# A nanobody against a KNR4-like protein

A tyrosine on a helix, flanked by hydrophobic strand residues and a glutamate, marked the site on this target, a KNR4-like cell wall assembly/cell proliferation coordinating protein from Eubacteriales. All structures and outcomes described here were computed, and none was tested by experiment.

Target sequence: MTDIIKVINSKDGVIHGKETNENEIKQAELELGLRFADDYRNYIKQFGCMVIGSREITGISSQENYNVVSTTKAQRNYNKNIPENSYVIEQLNIDGIIIWQSSNGEVFQTSPNTAPMKIADSLVEYIQSL

Starting nanobody: QVQLVESGGGLVQAGGSLKVSCAASGRTSGLRGMAWFRQAPGKEREFVSGIAIFDYTSYADSVKGRFTISRDNTKNTVSLQMDSLKPEDTAVYYCAASTLKLRKVTKESDFAYWGQGTQVTVSS

Here is the predicted structure of the unmutated complex.
Amino acid sequence: MTDIIKVINSKDGVIHGKETNENEIKQAELELGLRFADDYRNYIKQFGCMVIGSREITGISSQENYNVVSTTKAQRNYNKNIPENSYVIEQLNIDGIIIWQSSNGEVFQTSPNTAPMKIADSLVEYIQSL
Amino acid sequence: QVQLVESGGGLVQAGGSLKVSCAASGRTSGLRGMAWFRQAPGKEREFVSGIAIFDYTSYADSVKGRFTISRDNTKNTVSLQMDSLKPEDTAVYYCAASTLKLRKVTKESDFAYWGQGTQVTVSS
């Protein structure tokens, strides 16, 4: 059984934030009007947020660009073609590409003026590919 | 295109406290860390304290336990609370900012942006 914590711990070059408590996670879900997928919830509970090399993965953070609430709300306002019930997990600095996870665990990529494209079945799968 | 402005310097008696602050403006979204350096007359500029990504903090040995760095991301400010000040803390204190995604940013080469400095003088 593969879990997100073991996958992250196996990666080189990880810098992570602080553990988050259940109330912080529930508040973020309330602000976004959705539930986090299980692997994302487990990841943010233990790590808060993280960087893997040059890749910045959102979570719970006082820094806006690592904060899942602020990044998701910003993209909802800016981008018209977002996946349903989804939150931002990564903002690539290439051509406006955004990586999202939906509440059911699926991971999507969006570009400006394009429909969402599914790129992974889970956060575990997405992180393993990095 | 990032501007850093220090404030809060001044004259204080040995054993006293002082708080210096640094405000960042301009294109601040790329900043990942901020730090304080200081330069006393006739000495090279030295690292004092830094706050990196995810609020990882670092302190020079000479100030550990006496100085506390903090960051307010809503105001793009970093502050340095300096307690139990000694005459040897007398220096110009410079704010610096980094774009590096590192747990620790302590070398001058880590910082792309610098403020003009604020004088801190500790009298005996």

Residues were numbered sequentially along each chain, without an antibody numbering scheme. At the start, the binder's F54, in CDR2, lay against the target's I15, H16, G17, C49, M50, V51 and Y66, while R32 in CDR1 and K101 in CDR3 formed salt bridges with target E56. Each step made replacements in the template, the best binder up to that point.

## The hydrophobic patch and its rim

In step 1, I to N at position 53 with F to E at position 54 was predicted to be strongly unfavorable for binding. Binder I53 had grazed the patch that F54 covered, and the variant could not be placed reliably on the target. A carboxylate probably suited this largely nonpolar surface poorly, since burying it would mean stripping away its water. The starting design remained the template.

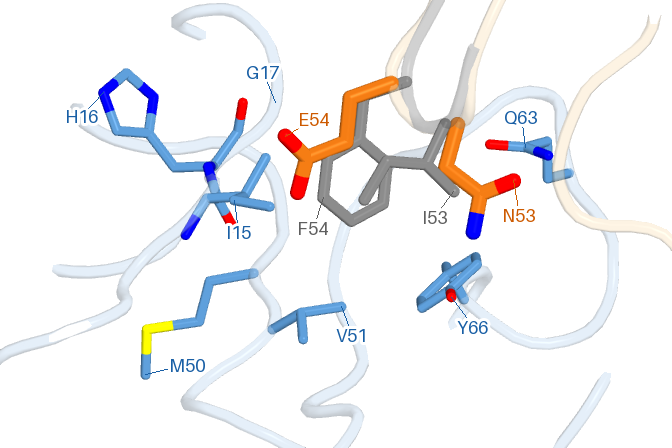
I to N at position 53 and F to E at position 54, laid onto the earlier pose, with old side chains gray, new ones orange and target residues, including I15, M50, V51 and Y66, blue. In every panel, a dashed line is a polar contact in that particular model; the text follows the consensus of the predictions, so the two can differ.

Step 2 brought R to S at position 32 and L to Q at position 102, which tended to improve predicted binding. Binder R32 had paired with target E56 and both leaned on and hydrogen-bonded to Y66, whereas serine only brushed target Q63. In CDR3, position 102 skimmed target I15 before and after. The contacts did not explain the gain, though they suggested that the R32 salt bridge was dispensable. Both replacements entered the template.

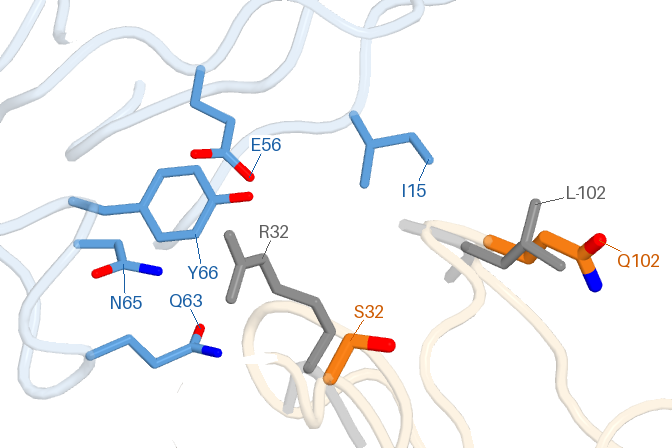
R to S at position 32 and L to Q at position 102, with target I15, E56, Q63, N65 and Y66.

## The strand at I15 and H16

As far as modelled binding went, step 3, S to Y at position 32 with Y to F at position 56, was highly detrimental. Binder Y56, in CDR2, had rested on target I15 and hydrogen-bonded to the backbone of H16, a bond that a phenylalanine ring cannot make. Tyrosine also added bulk where serine had sat near target Q63. Either change could have accounted for the lack of a dependable binding mode, and neither was kept.

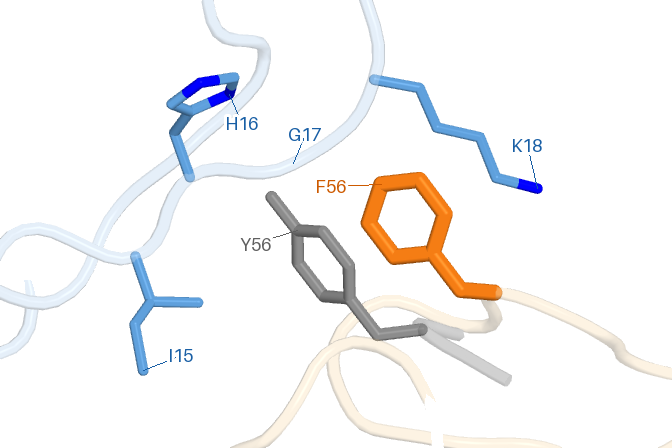
Y to F at position 56, with target I15, H16, G17 and K18.

After step 4, Y to D at position 56 with R to I at position 103, predicted binding was far weaker. Both original side chains, one from CDR2 and one from CDR3, had lain against target I15. Aspartate was probably too short and polar to stand in for the ring, and isoleucine lacked arginine's reach. No clear complex emerged, and the template stood.

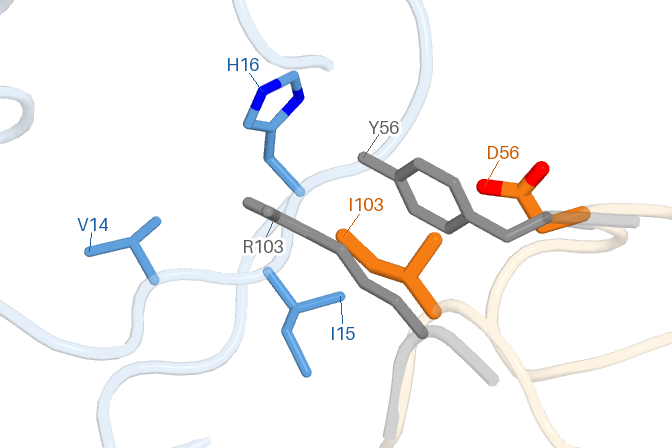
Y to D at position 56 and R to I at position 103, with target V14, I15 and H16.

Step 5, F to L at position 54 with Y to H at position 56, yielded a binder expected to grip the target far less firmly than the template. Leucine kept the hydrophobic character of F54 but not the flat face that had stretched from target I15 to Y66. Histidine kept a ring but may have fallen short of the target's H16 backbone. The variant's placement was uncertain, and it was dropped.

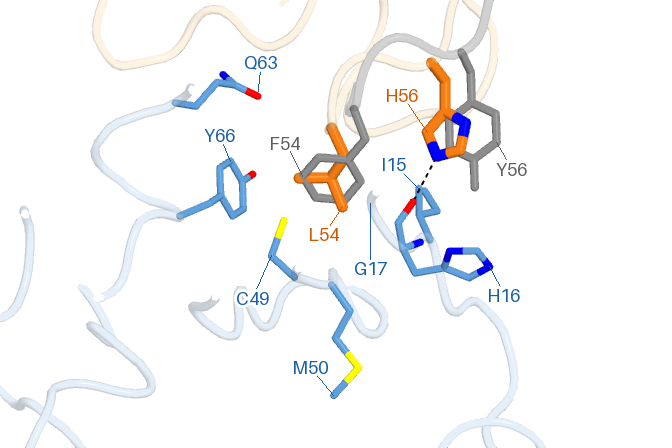
F to L at position 54 and Y to H at position 56, with target residues including I15, H16, M50 and Y66.

## Between I15 and the acidic E56

In step 6, Y to L at position 56 with K to R at position 101 was computed to be very unfavorable for binding. Leucine had no polar group to offer the target's H16 backbone. Arginine preserved the charge with which binder K101 had engaged target E56, but spread it over a larger group. With no trustworthy model of the complex, the two effects could not be separated, and the template was retained.

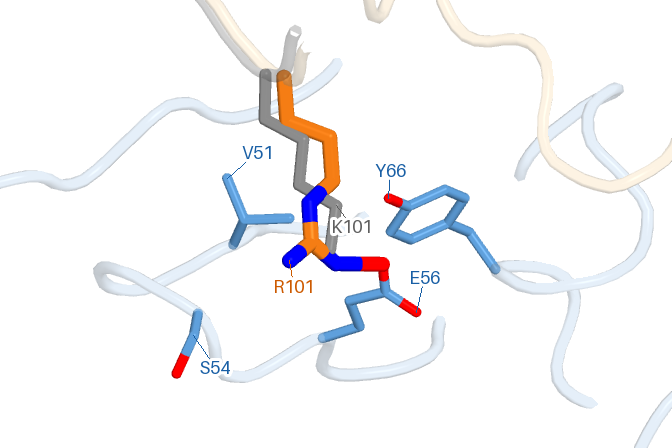
K to R at position 101, with target V51, S54, E56 and Y66.

Step 7 introduced I to V at position 53 and Q to Y at position 102, which tended to worsen predicted binding sharply. In the template, binder I53 pressed against target I15, and Q102 touched it lightly. Trimming one neighbor of I15 while enlarging another may have upset the fit, although the new contacts could not be established. Neither replacement was carried forward.

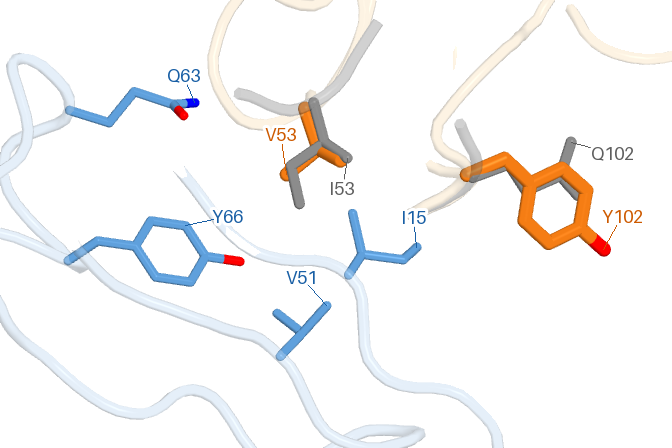
I to V at position 53 and Q to Y at position 102, with target I15, V51, Q63 and Y66.

For computed binding, step 8, Y to I at position 56 with K to R at position 101, was severely detrimental. Like leucine, isoleucine could supply hydrocarbon for target I15 but no side-chain hydrogen bond for H16. This variant also lacked a settled position and was discarded. Because arginine had again arrived with the loss of binder Y56, its own fit to target E56 remained unknown.

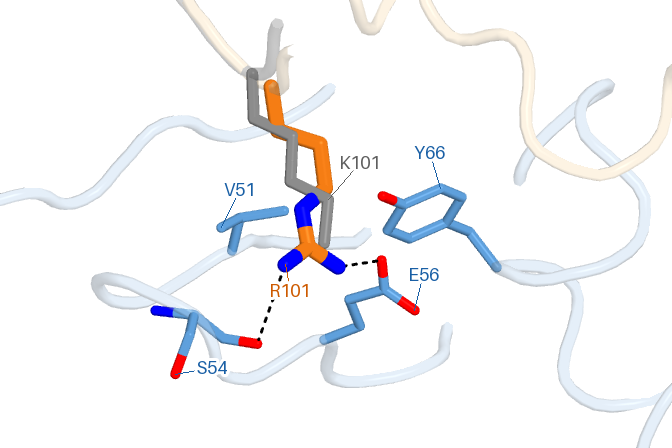
K to R at position 101, shown among target V51, S54, E56 and Y66.

## CDR1 and CDR2 across helix and strands

Following step 9, S to G at position 29 with F to K at position 54, modelled binding was much weaker. Binder S29, in CDR1, had made a backbone hydrogen bond with target N65, which glycine could in principle keep, though in a looser loop. Lysine put a flexible, charged chain where the ring had covered target M50 and V51, a plausible mismatch. No convincing arrangement was found, and the template held.

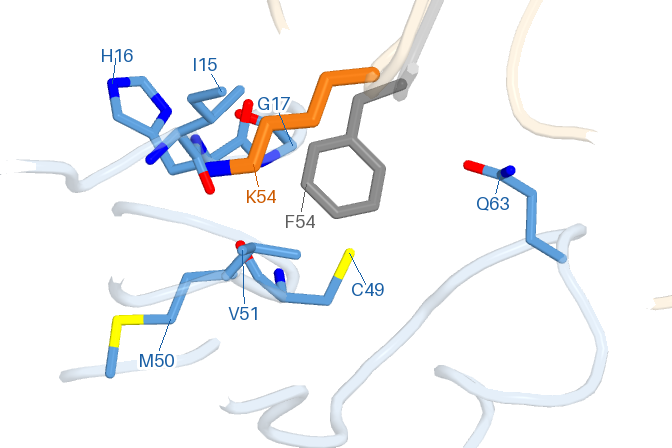
F to K at position 54, laid onto the earlier pose, with target residues including I15, C49, M50 and V51.

Step 10, I to M at position 53 with Q to L at position 102, gave a binder predicted to hold the target much less firmly than the template. Both positions had bordered target I15, and both new side chains were hydrophobic, yet the binding mode became indeterminate. Leucine had been tolerated in the starting design, which cast some suspicion on the longer, unbranched methionine without isolating it. The pair was set aside.

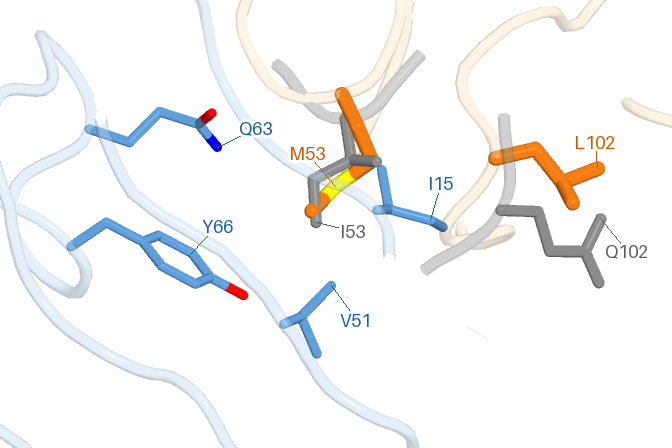
I to M at position 53 and Q to L at position 102, with target I15, V51, Q63 and Y66.

In step 11, S to L at position 29 with Y to N at position 56 was predicted to be markedly unfavorable for binding. Leucine added nonpolar bulk near target N65. Asparagine could form hydrogen bonds, but probably could not both cover target I15 and reach H16 as tyrosine had. The complex was poorly defined, and the template did not change.

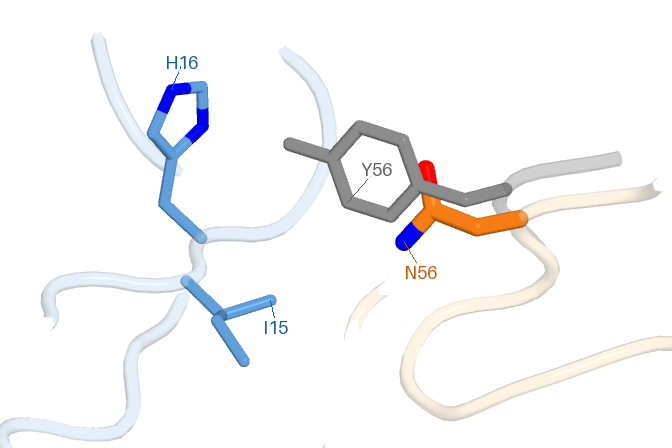
Y to N at position 56, with target I15 and H16.

Step 12 combined L to I at position 31 with I to V at position 53, which tended to worsen computed binding. Neither side chain at binder position 31 made lasting contact with the target, and V53 still lay against target I15. The contacts left the loss unexplained, though a smaller side chain at 53 or altered branching within CDR1 may have contributed. Both replacements were dropped.

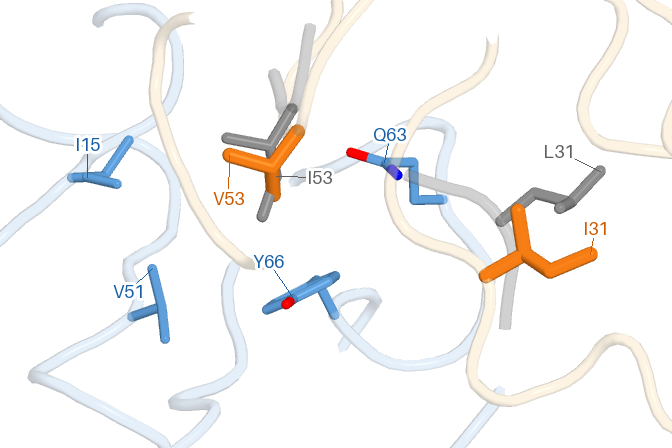
L to I at position 31 and I to V at position 53, with target I15, V51, Q63 and Y66.

As far as predicted binding went, step 13, I to V at position 53 with F to Y at position 54, was highly detrimental. Valine had still met target I15 in the previous step, but here no reliable complex was obtained. This hinted that the patch around target C49, M50 and V51 had little room for an added hydroxyl, or no partner for it. The template stayed.

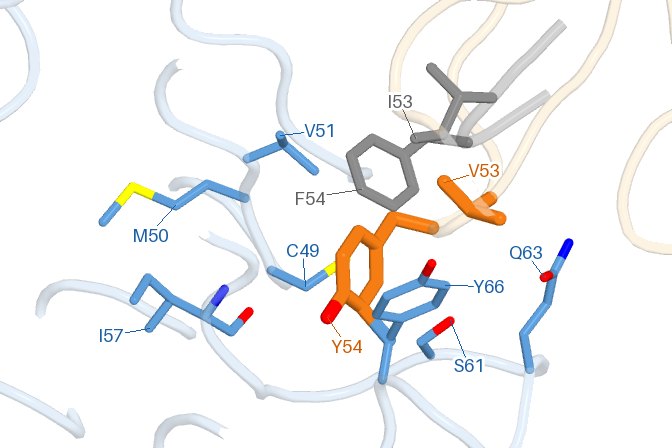
I to V at position 53 and F to Y at position 54, with target residues including C49, M50, V51 and Y66.

After step 14, F to L at position 54 with R to V at position 103, binding was expected to be far weaker. Both replacements shrank binder side chains that had touched target I15, and leucine again removed the ring from the hydrophobic patch. Lost surface contact was a likely cause, though the variant's orientation was unresolved. It was not kept.

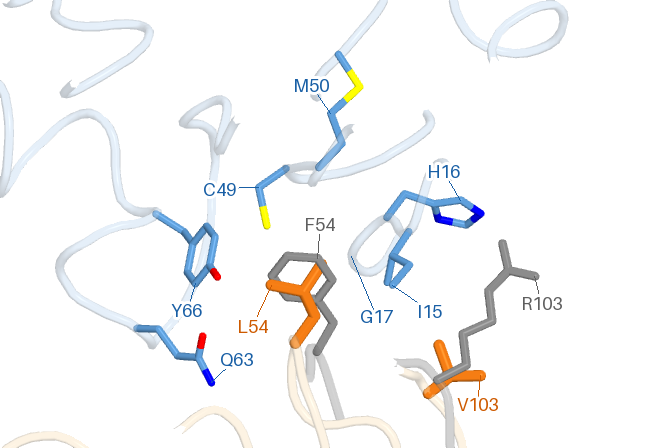
F to L at position 54 and R to V at position 103, with target residues including I15, C49, M50 and Y66.

## The polar edge at Q63 and Y66

Step 15, S to N at position 32 with D to E at position 110, yielded a binder predicted to grip the target more firmly than the template. Where serine had only grazed target Q63, asparagine hydrogen-bonded to Q63 and Y66, and binder I53 gained contact with target V51. Position 110, in CDR3, had no persistent target contact in either form. The amide's longer reach was the likelier explanation, but the replacements were not tested apart. Both entered the template.

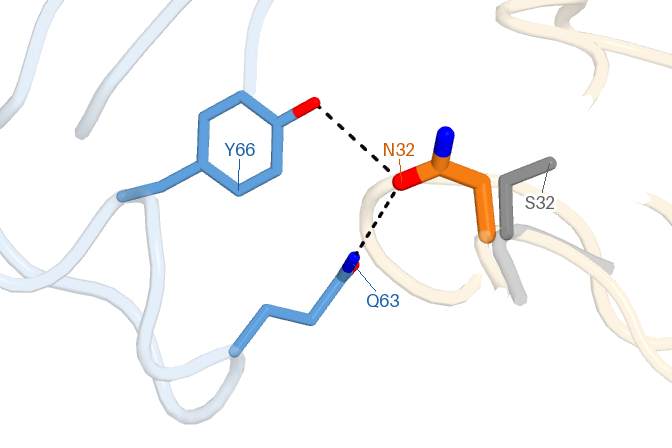
S to N at position 32, with target Q63 and Y66.

## The interface as a whole

The design from step 15 was the best overall, differing from the start by R to N at position 32, L to Q at position 102 and D to E at position 110. It was predicted to be far better than the starting nanobody, with moderate confidence in its modelled interface.

Final nanobody: QVQLVESGGGLVQAGGSLKVSCAASGRTSGLNGMAWFRQAPGKEREFVSGIAIFDYTSYADSVKGRFTISRDNTKNTVSLQMDSLKPEDTAVYYCAASTLKQRKVTKESEFAYWGQGTQVTVSS

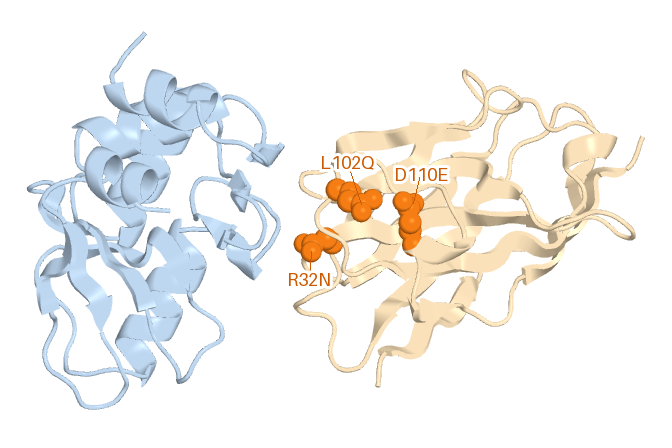
The final complex, with the target pale blue, the binder pale orange and side chains that differ from the start as orange spheres.

The predictions favored an interface built on CDR2: phenylalanine at binder position 54 over the hydrophobic patch, isoleucine beside it at 53, and tyrosine at 56 reaching the target's H16 backbone. Every variant that altered one of these fared worse, even with a conservative replacement, although each carried a second change.

Around that core, the favored design was polar. Binder N32 offered a small neutral amide to target Q63 and Y66, binder K101 met target E56 and the S54 backbone, and binder S29 and framework N73 hydrogen-bonded to target N65 and S62, respectively. Within the limits of paired replacements, the predictions argued against charge, an added hydroxyl or loss of the ring at binder position 54, against shorter or purely nonpolar side chains at 56, and against reshaping the side chains at 53 and 103.